The surface our binder covers is a stretch of beta sheet, flanked by lysine-rich loops and an aromatic tail. It belongs to an archaeal RelE/ParE family toxin from a type II toxin-antitoxin system.

Here is the target: MSYTVESTEAFEKEFSKNHRDKKEWLLRMTERLEQEPQSGKPLRGKLHGLWQLRIGPFRVWYEINEEQKKVTLRAILHKDEAKKFY

And here is our starting minibinder, 93 residues long: DKILPLAEYEDENGIEITILASEDGNIIAFRDPEDDPEGYAVEIDFDNLDEHSEEVKKAAEAFLAELVEHTGLSEEEALATLRERAKELLKNQ

Structure prediction before any mutation:
Amino acid sequence: MSYTVESTEAFEKEFSKNHRDKKEWLLRMTERLEQEPQSGKPLRGKLHGLWQLRIGPFRVWYEINEEQKKVTLRAILHKDEAKKFY
Amino acid sequence: DKILPLAEYEDENGIEITILASEDGNIIAFRDPEDDPEGYAVEIDFDNLDEHSEEVKKAAEAFLAELVEHTGLSEEEALATLRERAKELLKNQ
Repeated sequence: MSYTVESTEAFEKEFSKNHRDKKEWLLRMTERLEQEPQSGKPLRGKLHGLWQLRIGPFRVWYEINEEQKKVTLRAILHKDEAKKFY
Repeated sequence: DKILPLAEYEDENGIEITILASEDGNIIAFRDPEDDPEGYAVEIDFDNLDEHSEEVKKAAEAFLAELVEHTGLSEEEALATLRERAKELLKNQ
């Protein structure tokens, strides 16, 4: 059972800008989500509907569309490099 | 349900609280359920910080202080600017 993993333009831009040297983790993340998107943790409360997975130094938030077999990457955070919006 | 990570803080036990923005401009405190089975995502009410848990209050205070220092704006203006900027960034995803 295989899923298609998509990312947003903002996700791709953040990753290439801040995590260029971590491409192997992105590949491992994609493979994991293509095969087992339900292995992450579903979120409760305000973020209900999103899932979260840790892989290596990264925390990834995503959505699962079971009808389309699609995973949409919404956000990523490296443990040591919190994004400064300002 | 788009989100934007803004900052990360540790509580007294070393467990992280992540500050996120949502596409509606809400600012959310997130505690990873893999670090704590009671993990959560709650909207931060900056006008009533004492109604939050101590760890959320402290993280929100640190975040607001850093935001004010970075922007040079009052607390109210800094938050308003952040909320509008987050909404603009997230609507283009």

Every structure and binding effect we discuss is computed, not measured. Each candidate makes substitutions in the binder, building on the running best.

## Candidate 1: L67Y/L82F

We begin with aromatic rings replacing binder Leu67 and Leu82, one in each helix. The starting design has no reliable placement on the target, so we cannot assign either leucine a partner. It seems from the prediction that this variant binds less strongly than the running best. Its placement is also uncertain, leaving no contacts to explain why.

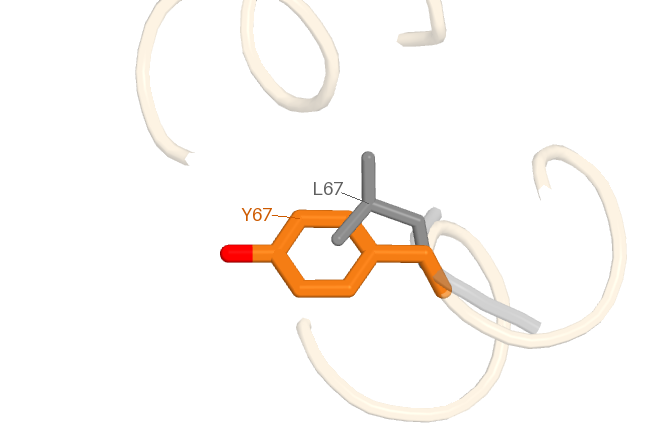
L67Y, old side chain gray and new orange; target residues, blue in these close-ups, are too distant to appear here. The close-ups each come from a single predicted structure, whose polar contacts are dashed; only those that persist from model to model count as bonds in the text.

## Candidate 2: I3F/R85W

Back on the starting design, Ile3 in the first strand and Arg85 in the second helix turn aromatic. Neither has contacts we can trust. From what the model says, I3F/R85W likely diminishes binding. Again no dependable complex emerges, so the cause stays open and we keep the start.

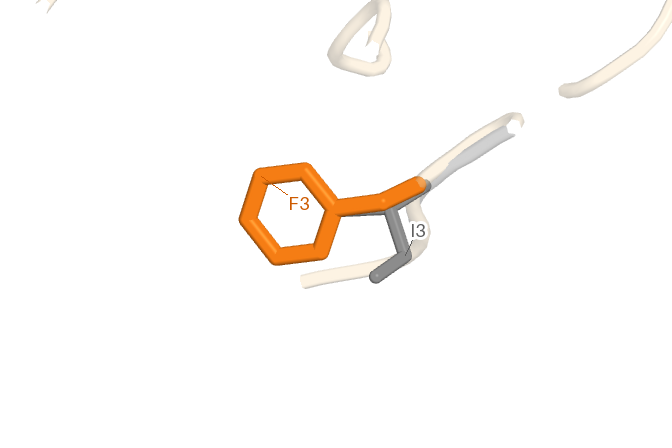
I3F, with no target residue near enough to draw.

## Candidate 3: E8F

Next, binder Glu8, on the first strand and without assignable partners, becomes phenylalanine. The likely effect of E8F is that predicted binding gets far stronger. The binder now takes a definite position, with its Phe8 against target Leu77 and Lys79. Presumably the leucine and the lysine's hydrocarbon stem suit a ring better than a carboxylate. We carry E8F forward.

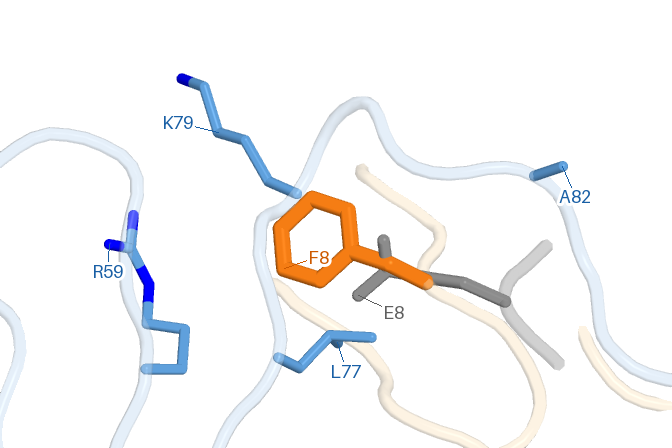
E8F with target Arg59, Leu77, Lys79 and Ala82.

## Candidate 4: A7I/E16K

Binder Ala7, on the first strand, rests against target Lys83. Binder Glu16, on the second, forms salt bridges with target Arg54 and Arg59. We enlarge one and reverse the other's charge, and the computed verdict is severely detrimental. The complex loses its defined arrangement. A lysine facing two arginines is a plausible cause, though the bulkier isoleucine may contribute.

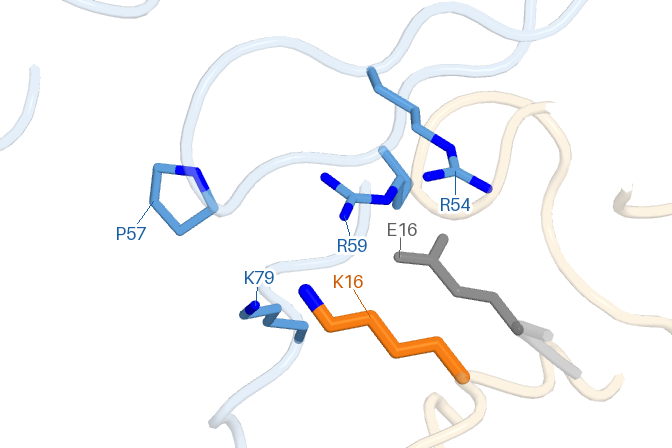
E16K with target Arg54, Pro57, Arg59 and Lys79.

## Candidate 5: L4V/A41D

The binder's first-strand Leu4 touches target Tyr86. Its fourth-strand Ala41 touches target Leu47 and shares backbone hydrogen bonds with target Arg44 and Lys46. If you make L4V/A41D, predicted binding goes down. The binder shifts: its Val4 only grazes target Lys83, and its Asp41 pairs with target Lys46 but loses the backbone bonds. The new salt bridge apparently cannot repay the losses at these sites.

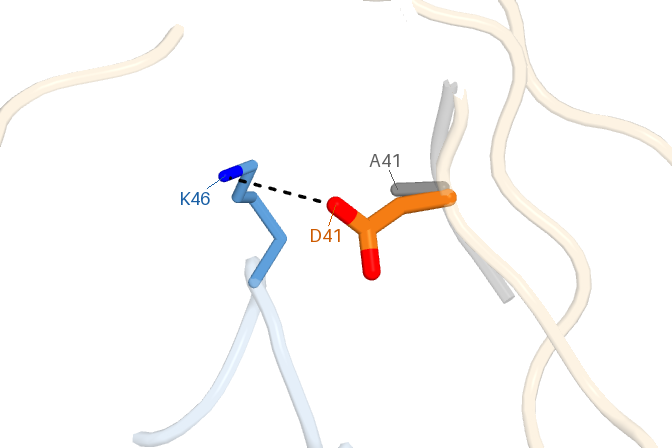
A41D with target Lys46.

## Candidate 6: E34D/E66A

Glu34, in a binder loop, just brushes target Lys41 and Arg54. Glu66, on the binder's first helix, lies against target Phe85 and forms a salt bridge with target Lys83. With both shortened, the modelled variant probably binds less strongly. The new Asp34 bridges to both its basic neighbours, while Ala66 loses the salt bridge and the aromatic contact. That loss may outweigh the gain.

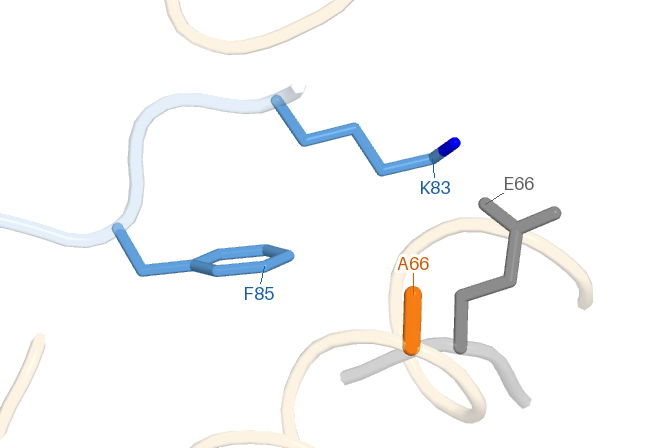
E66A with target Lys83 and Phe85.

## Candidate 7: D1M/F30L

At the binder's tip, Asp1 sits near another acid, target Glu63. Its third-strand Phe30 meets target Leu43, Gln52 and Trp61. It seems the D1M/F30L variant, as modelled, binds more strongly than the running best. Binder Met1 makes a backbone hydrogen bond to target Glu63, and binder Leu30 trades target Gln52 for Leu47, keeping its other partners. Less repulsion, a better hydrophobic fit, or both could be responsible. We carry both substitutions forward.

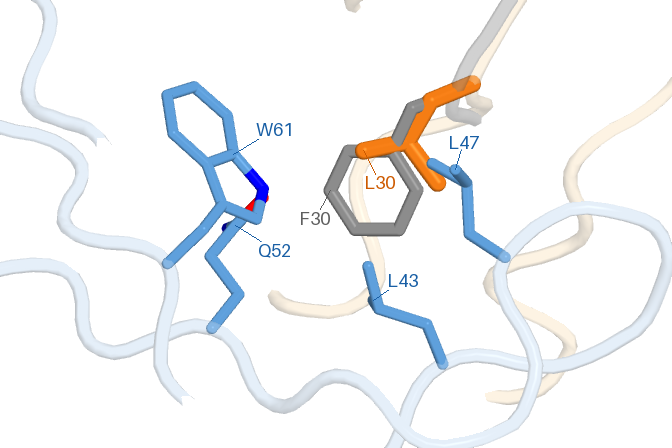
F30L with target Leu43, Leu47, Gln52 and Trp61.

## Candidate 8: E38Q/A41K

Here we neutralize binder Glu38, a loop residue paired with target Arg44, and put lysine in place of Ala41, which lies along target Arg44, Lys46 and Leu47. From what the model says, this likely diminishes binding sharply. No trustworthy placement remains. Removing an acid and adding a long, positive side chain may both be costly beside this basic target loop.

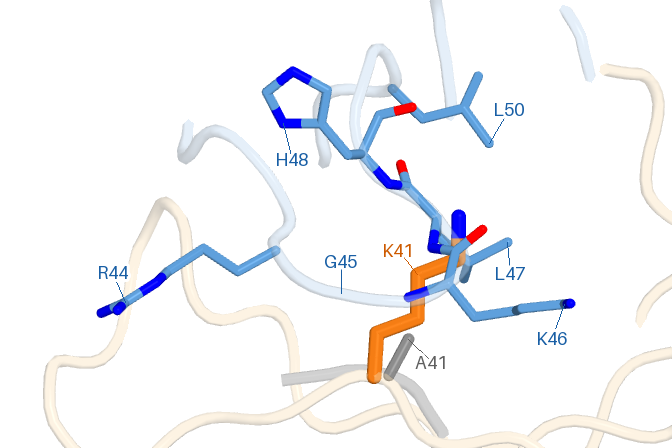
A41K with target Arg44, Gly45, Lys46 and Leu47.

## Candidate 9: L4P/F8W

On the binder's first strand, Leu4 contacts target Tyr86 and Phe8 contacts target Lys79. The likely effect of proline and tryptophan here is that computed binding gets much weaker. The model can no longer settle the binder in place. Proline may distort the strand, or tryptophan may be too large; we cannot separate the two.

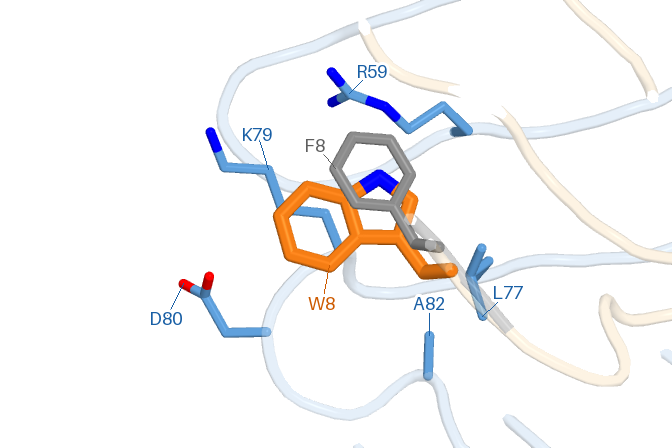
F8W with target Arg59, Leu77, Lys79, Asp80 and Ala82.

## Candidate 10: P33D

Pro33, in a binder loop, nestles against target Lys41, Leu43 and Gln52. We try aspartate, and the predicted verdict is inconsequential. That packing goes, but binder Asp33 and Asp36 make backbone hydrogen bonds to target Lys41, and binder Asp32 switches its salt bridge there from target Arg59. The exchanges seem to cancel, and proline stays.

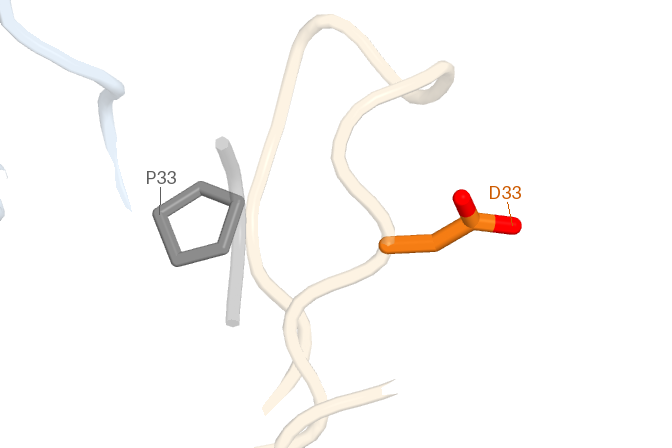
P33D, with no target residue within drawing range.

## Candidate 11: E38N

Now binder Glu38, the salt-bridge partner of target Arg44, changes alone. If you make E38N, expected binding stays put. The shorter, neutral asparagine hardly reaches that arginine, suggesting this bridge contributes little. We keep the running best.

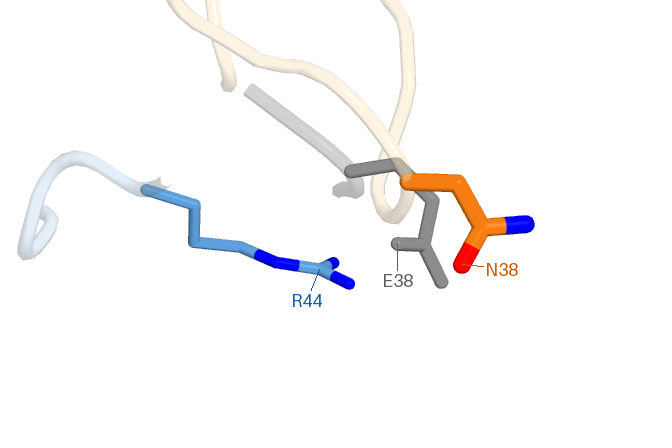
E38N with target Arg44.

## Candidate 12: M1Q

Binder Met1, with its backbone hydrogen bond to target Glu63, becomes glutamine. By prediction, the variant probably binds about as strongly. Glutamine preserves the bond and adds contact with target Leu50. Perhaps either uncharged side chain serves beside the target's acid. Methionine remains.

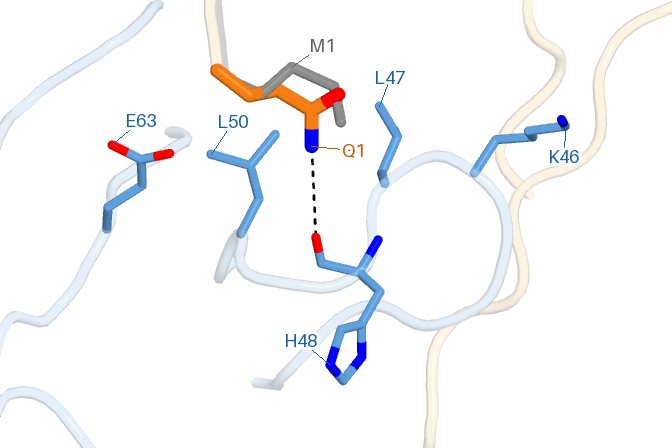
M1Q with target Leu47, Leu50 and Glu63.

## Candidate 13: E66D

We return to binder Glu66, beside target Lys83 and Phe85, and trim one carbon. It seems the E66D variant binds about as strongly as the running best in the model. Aspartate retains the salt bridge and the aromatic contact, both of which alanine lacks, so these may matter more than length. We stay with glutamate.

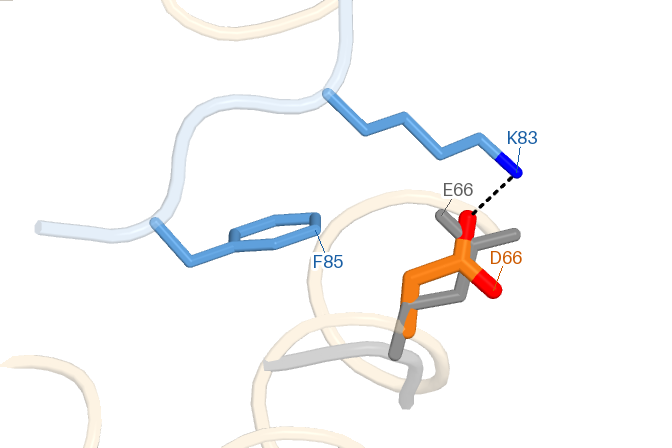
E66D with target Lys83 and Phe85.

## Candidate 14: E34Y

Binder Glu34 now leans on target Lys41 and Arg54, and we swap it for tyrosine. From what the model says, E34Y likely has no real effect on binding. The ring still rests against the arginine, so a charge appears optional at this loop position. The running best stands.

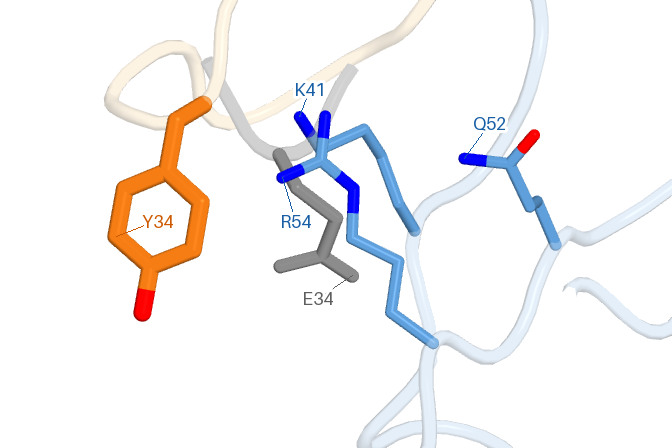
E34Y with target Lys41, Gln52 and Arg54.

## Candidate 15: P5Y/E43Y

The binder's first-strand Pro5 fits against target Trp61, Ala75 and Leu77, while its fourth-strand Glu43 pairs with target Lys46. The likely effect of making both tyrosine is that modelled binding gets weaker. Binder Tyr5 keeps target Leu77 but leaves Trp61 and Ala75 for Glu81 and Lys84. Binder Tyr43 touches target Lys46 without a salt bridge. Either loss could matter, despite a new bridge from binder Glu10 to target Lys79.

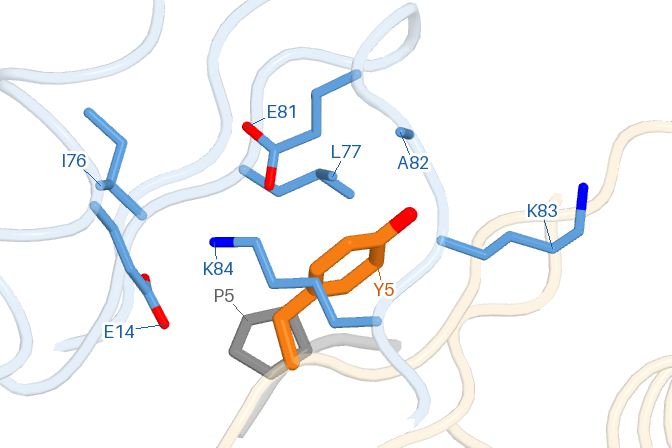
P5Y with target Leu77, Glu81 and Lys84.

## Candidate 16: D32E

Asp32, in the binder loop, hydrogen-bonds to target Gln52 and pairs with target Arg59. We lengthen it by one carbon; the computed verdict is neutral. Glutamate keeps the hydrogen bond and bridges to target Lys41 instead, while binder Pro33 loses its packing. This loop seems to have several comparable arrangements, and aspartate stays.

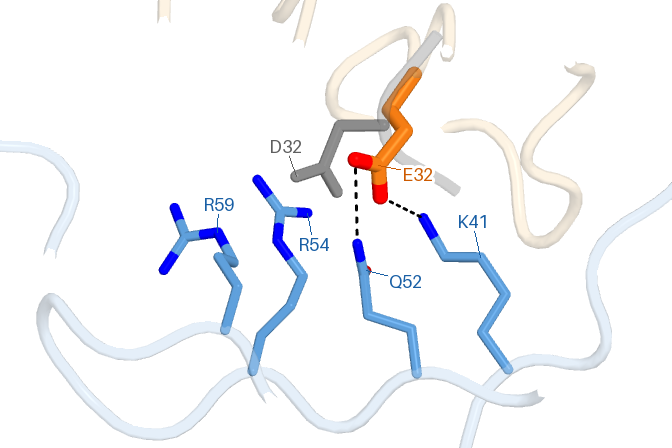
D32E with target Lys41, Gln52, Arg54 and Arg59.

## Candidate 17: Y9E/H70V

The binder's first-strand Tyr9 lies against target Lys83, and its first-helix His70 against target Phe85. If you make Y9E/H70V, predicted binding goes down. On the binder, Glu9 finds no lasting partner, Val70 only skims the phenylalanine, and Glu66 loses its packing against the lysine. Removing both rings plausibly loosens the hold on the target's tail.

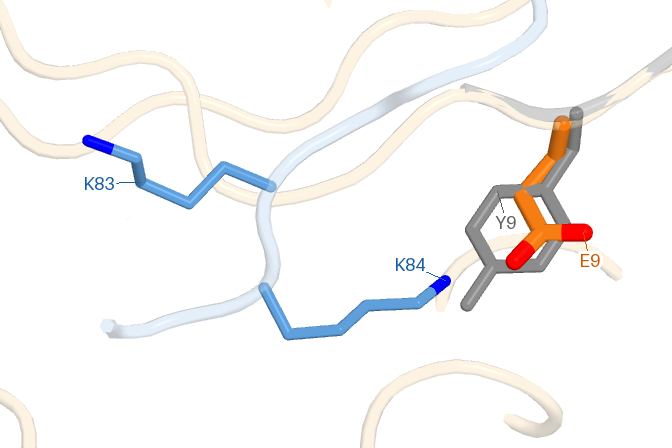
Y9E with target Lys83 and Lys84.

## What this target wants

Our best design overall is candidate 7, carrying D1M/E8F/F30L and predicted to bind far more strongly than the start.

Here is its sequence: MKILPLAFYEDENGIEITILASEDGNIIALRDPEDDPEGYAVEIDFDNLDEHSEEVKKAAEAFLAELVEHTGLSEEEALATLRERAKELLKNQ

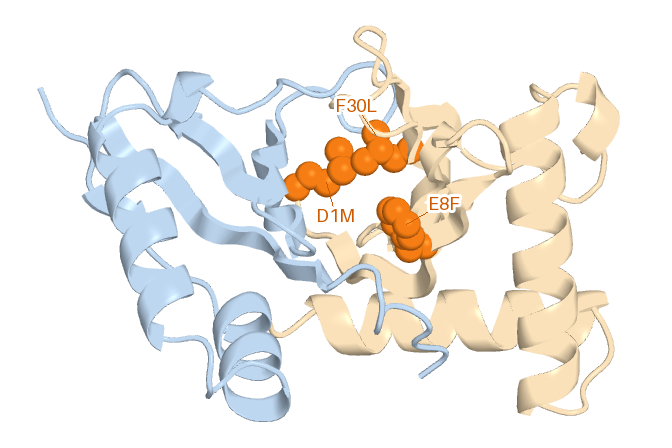
The final complex, target pale blue and binder pale orange, with side chains that differ from the start as orange spheres.

The predictions favor a hydrophobic centre, with binder Ile3, Pro5, Leu20 and Leu30 around target Trp61. The clearest single preference is phenylalanine over glutamate at binder position 8, beside target Lys79. Along the target's tail, they favor binder Leu4 against Tyr86, Tyr9 against Lys83, and His70 against Phe85.

Around that centre, they favor acids at binder positions 16 and 66, a small alanine at 41 where the backbones pair, and an uncharged residue at 1. Binder loop positions 32, 33, 34 and 38 each tolerate the single substitution tried.

The cautions come from paired substitutions, so hold them loosely: avoid positive charge facing the target's arginines, charge at binder position 41, proline at 4, a bulky ring at 5, and trimming away contacts with the tail.